# Nanobody substitutions against a Hypericibacter MORN repeat variant

The target was a MORN repeat variant from Hypericibacter, possibly a single domain of that protein. Its site spanned β-strands and adjoining loops, mixing hydrophobic and charged side chains.

Target sequence: MCQESKTEIRRRTDEAGGFVEETEMVDGQPHGTRRIWSKTGIQIGMAEFSRGKLHGRCLVWFDDGRLYIESSYFEGRLDGEYRSFWPNGKPREAGRYKDGARIGTYQWFDETGKLITEDSDGSPGSGPRVS

Starting nanobody (VHH): QVQLVESGGGLVQAGGSLRLSCAASGSSVGFHTAGWYRQAPGKERELVAAITLTGRIEYADSVKGRFTISRDNAKNTVYLQMNSLKPEDTAVYYCNFKGILKPSTIFTLTSYWGKGTPVTVSS

In silico complex, binder last:
Amino acid sequence: MCQESKTEIRRRTDEAGGFVEETEMVDGQPHGTRRIWSKTGIQIGMAEFSRGKLHGRCLVWFDDGRLYIESSYFEGRLDGEYRSFWPNGKPREAGRYKDGARIGTYQWFDETGKLITEDSDGSPGSGPRVS
Amino acid sequence: QVQLVESGGGLVQAGGSLRLSCAASGSSVGFHTAGWYRQAPGKERELVAAITLTGRIEYADSVKGRFTISRDNAKNTVYLQMNSLKPEDTAVYYCNFKGILKPSTIFTLTSYWGKGTPVTVSS
């Protein structure tokens, strides 16, 4: 068949920690979803791939199932909204990317929810600034 | 690129205390698990203690009640307070950080290991 694709799930484990990574593969390349679980079975990572490149949503969770990082990629580059959260669930950073570069307003918050830095010219910050 | 800086090892008499520390620097990735492993001569590397980003902790049975692990998320640093040390605790202690690299185009589980810090407990 001219469109017979070899699809499989590639499974890898971290020998020291018991973490599990499973990736949907088409013709030997990541295509579809990669999921990563902790040793206790909590999903801690999900990423979408197209033809070997990050493409779509990329999510990272804490080991209690709460969201840690939410991001989007287009053909291997950050593209779309980017948000992260502190372990207490409060926002840590929020902004947007286009073609791998920050655009518009980019905000950083401390663990109490207070805005500590806001960049509005698309210049990359160095992460949270602790005053 | 992630760099690990270990400190705090050395020689101590039985019953004494040491505090190990290990800082991860370089990339801004979030590590899910940080901890300590040890390897005595002729033995396999074994878990000593591990701590997650949310503060969930695991200890080896042989160190419970004597060792305390803690973590400073702002500094990406993990600490091991070792009290009531015994000659059996003699080993090279390795810090370990596990996580998913944010800046990577790979999005995969990765472990980083320290070079090790020797701890010798004399009787």

Numbering ran sequentially along each chain, not by an antibody scheme. All structures and outcomes came from computation, not experiment. Each mutant was made from, and compared with, the parent sequence, meaning the best design up to that point. Substituted residues always belonged to the binder.

## 1. I100->Y

I100, in CDR3, rested against target I36, I44 and V60. In short, the prediction for I100->Y was much worse. No reliable pose emerged, but tyrosine may have been too bulky and polar for this aliphatic patch.

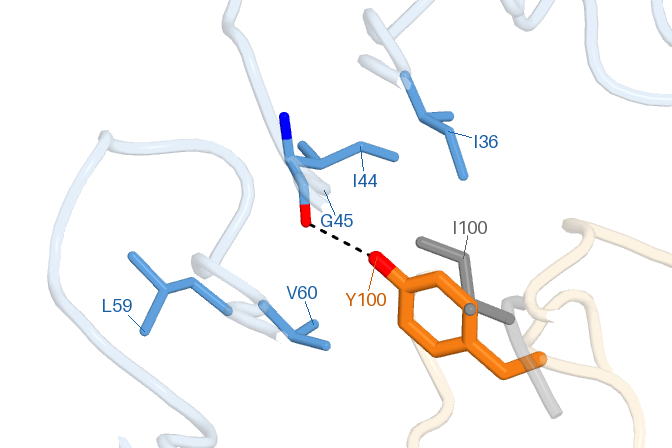
I100->Y near target I36, I44 and V60, with the old side chain gray, the new one orange and target residues blue. These views use one predicted model apiece and draw its polar contacts as dashes; the discussion ignores those that don't recur across predictions.

## 2. K98->Y + L109->Y

Both CDR3 residues touched target D14 and F19, and K98 also reached target A16. For this pair, predicted binding was far lower. The binder could not be placed with confidence; two neighboring rings may have crowded the surface.

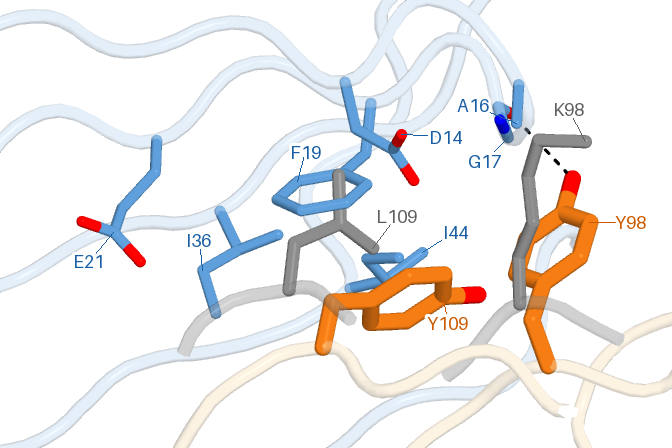
K98->Y + L109->Y near target D14, A16 and F19.

## 3. T54->Y + L109->Y

T54, in CDR2, lay against target F62 and hydrogen-bonded to target D63, while L109 met target D14 and F19. There was reason to expect weaker binding from this mutant. Its pose was uncertain, and neither tyrosine could be singled out.

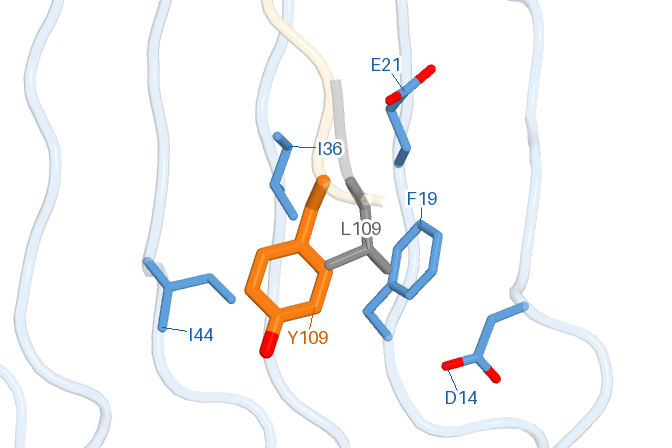
L109->Y near target D14, F19 and E21.

## 4. H32->R + L53->I

H32, in CDR1, touched target I44 and hydrogen-bonded to the backbone of target W61. L53, in CDR2, met target F62 and Y68. The substitutions appeared detrimental to modelled binding. No dependable structure resulted, though arginine might have been unable to reproduce histidine's bonding geometry.

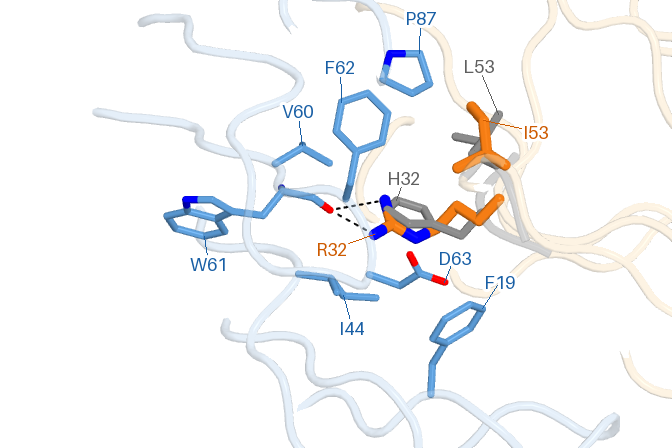
H32->R + L53->I near target I44, W61 and F62.

## 5. H32->M + T108->Y

H32 bonded to the backbone of target W61, and T108, in CDR3, to target R12 and E21. In a word, the computed outcome was worse. The pose was unresolved, but methionine's side chain is a poor hydrogen-bond partner, which may have contributed.

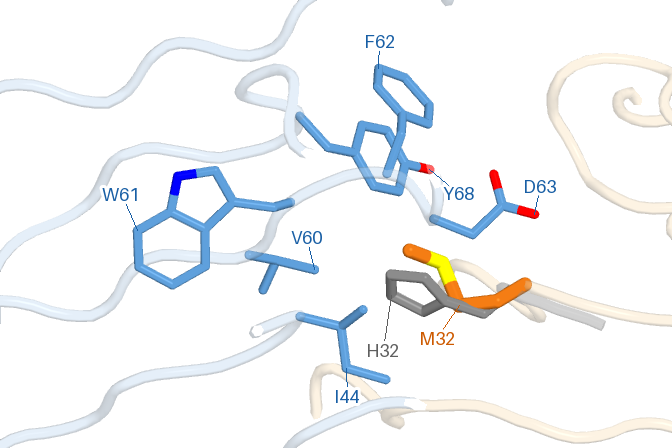
H32->M near target I44, W61 and Y68.

## 6. I100->V + T105->A

I100 covered target I36, I44 and V60, whereas T105, also in CDR3, only grazed target F49 and L54. Predicted binding was lower for this mutant. No trustworthy pose was obtained. Valine may have underfilled the patch, although its effect was not separated from alanine's.

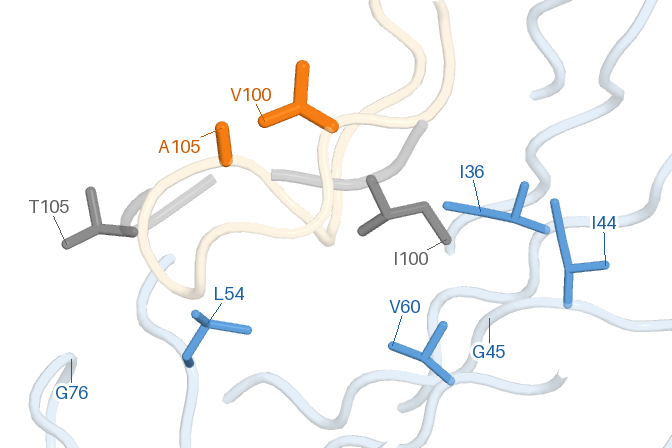
I100->V + T105->A near target I36, I44, L54 and V60.

## 7. G30->N

G30, in CDR1, made only glancing contact with target Y68. There was reason to expect that G30->N made binding much stronger, and it entered the parent sequence. The N30 backbone hydrogen-bonded to target Y68, the binder's S28 backbone bonded to target R92, and binder K98 formed a salt bridge with target D14. Since the new CDR1 bonds used backbone atoms, replacing flexible glycine probably helped by settling the loop.

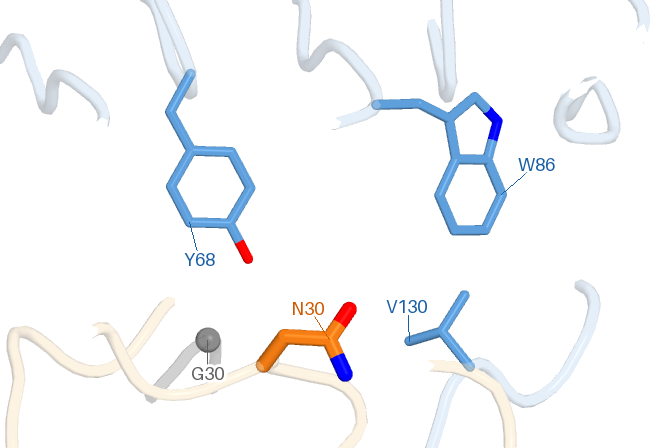
G30->N near target Y68, W86 and V130.

## 8. K98->I + L109->G

Both residues leaned on target D14 and F19, with K98 supplying the salt bridge. The pair appeared strongly detrimental to predicted binding. I98 touched target G18 and F19, and the G109 backbone bonded to target R12 and E21, but both recent CDR1 bonds disappeared. Losing lysine's charge and leucine's nonpolar surface together probably outweighed the gains.

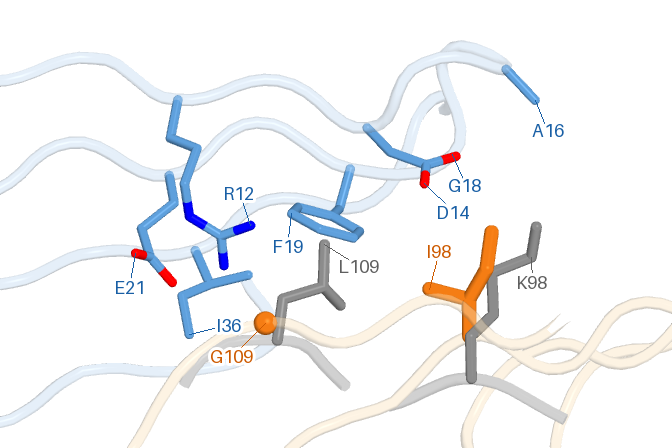
K98->I + L109->G near target R12, D14, F19 and E21.

## 9. F107->W + L109->R

F107, in CDR3, sat in a largely hydrophobic pocket including target I36, M46, A47, C58 and V60. L109 adjoined target D14 and F19. Put briefly, the prediction was far worse. There was no convincing pose; tryptophan may have overfilled the pocket, or arginine may have suited leucine's place poorly.

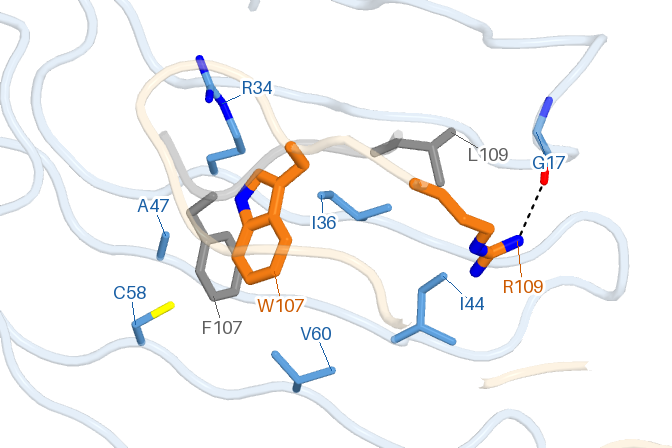
F107->W + L109->R near target R34, I36, A47 and V60.

## 10. S28->F + V29->F

In CDR1, the S28 backbone bonded to target R92, and V29 brushed target Y68. For these substitutions, computed binding was lower. F28 found no lasting partner, F29 remained marginal, and binder N30 lost its bond to target Y68. The rings apparently disturbed the loop while adding little packing.

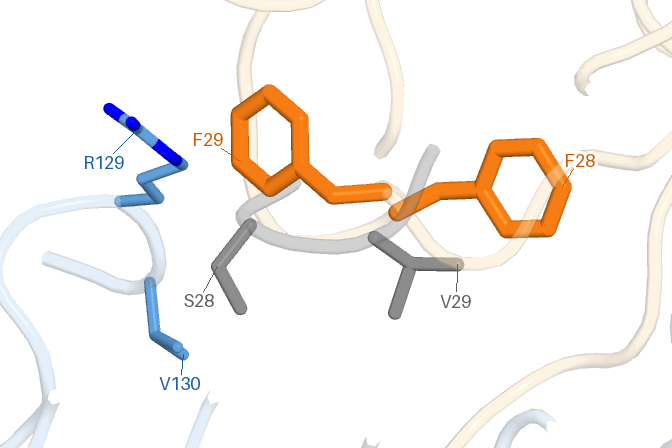
S28->F + V29->F near target R129 and V130, with the old binder overlaid on the new pose.

## 11. S28->W + H32->Y

S28 bonded to target R92, while H32 touched target F19 and I44 and bonded to target W61. This mutant was expected to bind more weakly. W28 made no stable contact, Y32 bonded to the backbone of target D63 instead, and binder N30 lost its bond to target Y68. Tyrosine's broader packing seemingly did not repay the disruption of CDR1.

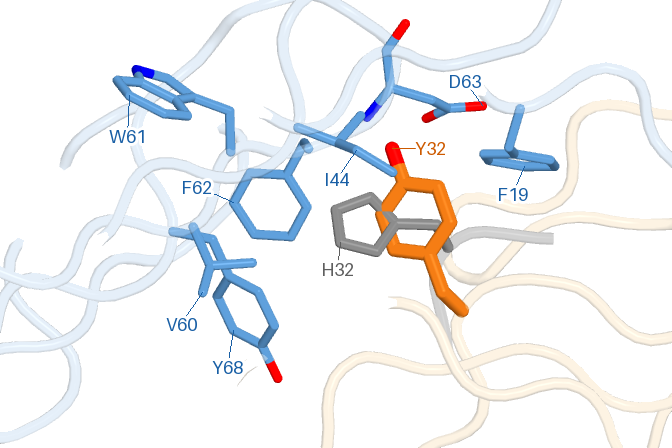
H32->Y near target F19, I44, W61, F62 and D63.

## 12. S104->E + T108->I

In CDR3, the S104 backbone bonded to target Y73, and T108 bonded to target R12 and E21. The changes appeared highly detrimental to modelled binding. Both new residues merely skimmed the target, and CDR1 lost backbone bonds. Isoleucine lacks the hydroxyl that suited those charged partners, which may have been part of the cost.

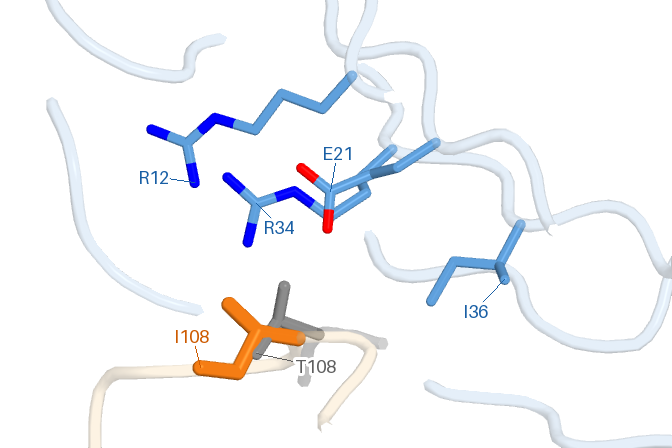
T108->I near target R12, E21, R34 and I36.

## 13. L53->I + I106->T

L53 lay against target F62 and Y68, and the backbone of I106, in CDR3, bonded to target R34. In a word, the prediction was better, and both substitutions were kept. Their own contacts persisted and so did not explain the gain. Elsewhere, binder N30 reached target I69 and Y82, and a bond from the binder's F31 backbone to target Y68 replaced those from S28 and N30, suggesting an indirect effect.

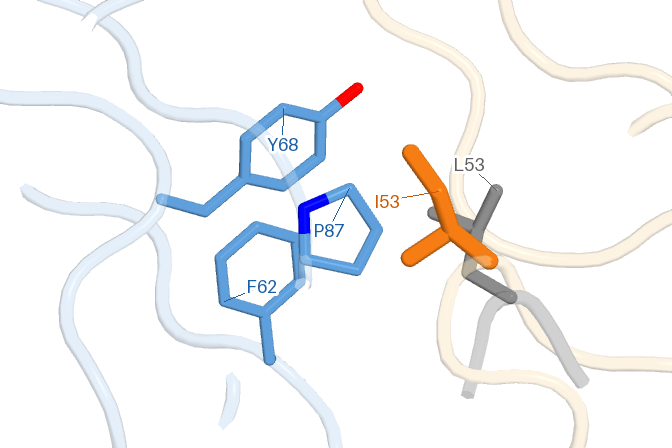
L53->I near target F62, Y68 and P87.

## 14. T52->N + E58->V

In CDR2, T52 both packed against and hydrogen-bonded to target D63, while E58 formed a salt bridge with target K39. Predicted binding was lower for this pair. N52 kept the hydrogen bond, but packing around target D63 loosened, and V58 had no consistent contact. Losing the charge pair plausibly contributed.

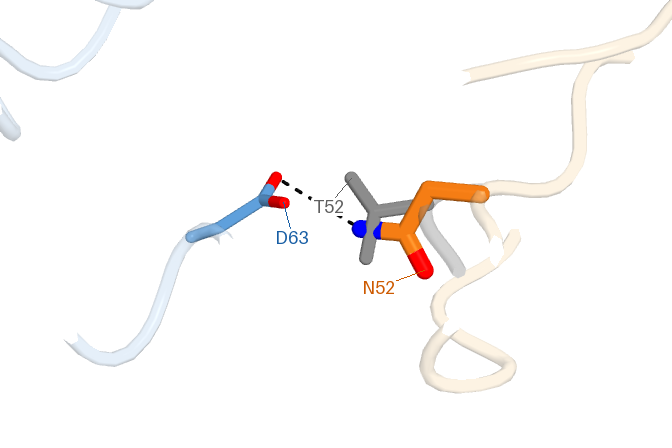
T52->N near target D63.

## 15. K102->S + P103->S

K102, in CDR3, touched target Y82, bonded to target Y106 and paired with target E93, close to the positive target R102. P103 rested on target L78. There was reason to expect stronger binding, and both serines joined the parent sequence. S102 hydrogen-bonded to target Y73 through backbone and side chain, while S103 made little contact. Binder I100 regained its packing against target I36, I44 and V60. Removing charge repulsion and a rigid proline may have let CDR3 reseat.

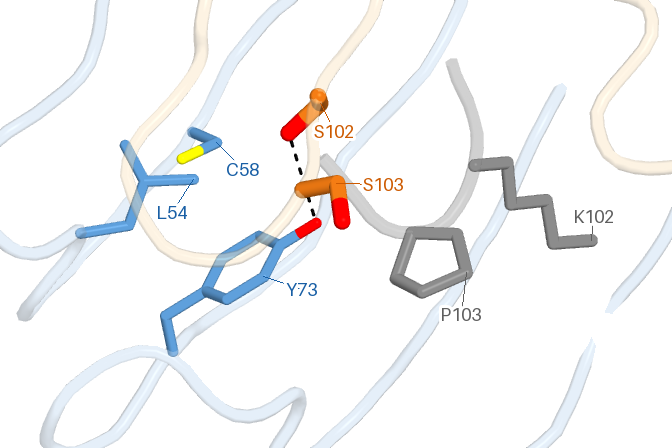
K102->S + P103->S near target L54, C58 and Y73, with the old binder overlaid on the new pose.

## 16. F107->Q

F107 filled its hydrophobic pocket, with its backbone bonded to target R34. F107->Q appeared severely detrimental to predicted binding. Glutamine held no steady contact, and the binder adopted a different pose. As a lone substitution, it suggested that the nonpolar ring anchored the interface.

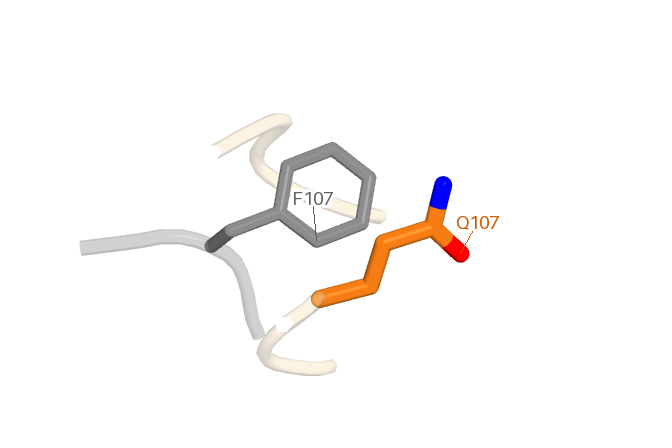
F107->Q, with the old binder overlaid on the new pose and no target residue near enough to draw.

## 17. G26->L + S103->K

G26, in CDR1, had no regular partner, and S103 lightly touched target L54 and Y73. For this mutant, modelled binding was lower. L26 scarcely reached target S131. K103 met target L78 and Y82 and paired with target E93 near target R102, while binder S102 lost its bonds to target Y73. Like the earlier lysine at 102, it probably paid for its salt bridge with repulsion and a shifted loop.

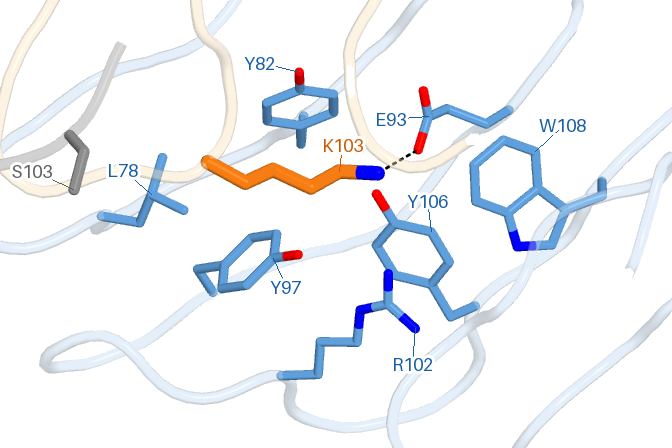
S103->K near target L78, Y82, E93 and R102, with the old binder overlaid on the new pose.

## What the predictions favored

The best design carried G30->N + L53->I + K102->S + P103->S + I106->T. It had a confidently modelled interface and was predicted to bind far better than the start.

Final sequence: QVQLVESGGGLVQAGGSLRLSCAASGSSVNFHTAGWYRQAPGKERELVAAITITGRIEYADSVKGRFTISRDNAKNTVYLQMNSLKPEDTAVYYCNFKGILSSSTTFTLTSYWGKGTPVTVSS

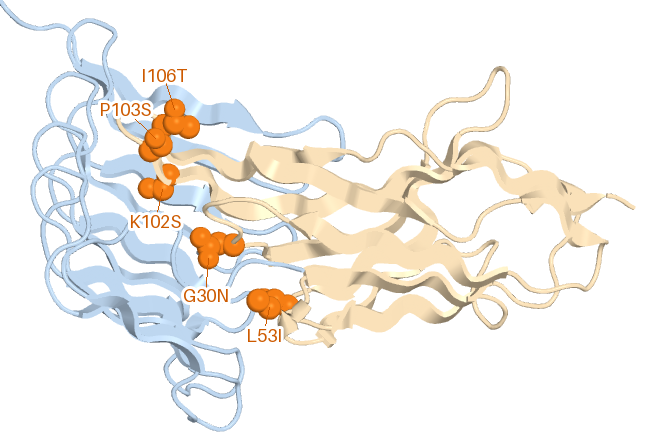
The final complex, with the target pale blue, the binder pale orange and side chains differing from the start as orange spheres.

The predictions favored a hydrophobic CDR3 core, with F107 in its pocket, I100 over target I36, I44 and V60, and L109 and K98 against target F19. Small polar residues suited binder positions 102, 103 and 106, though none was tested alone. Mutants replacing T108 fared worse.

In CDR1, they favored asparagine over glycine at 30, beside target Y68, and histidine at 32 for its bond to target W61. In CDR2, they favored aliphatic I53 against target F62 and Y68, the T52 and T54 hydroxyls and positive R56 around target D63, and acidic E58 opposite target K39.

They disfavored new aromatic bulk in the loops, glutamine in place of the F107 ring, and lysine near target R102, even where it offered a salt bridge.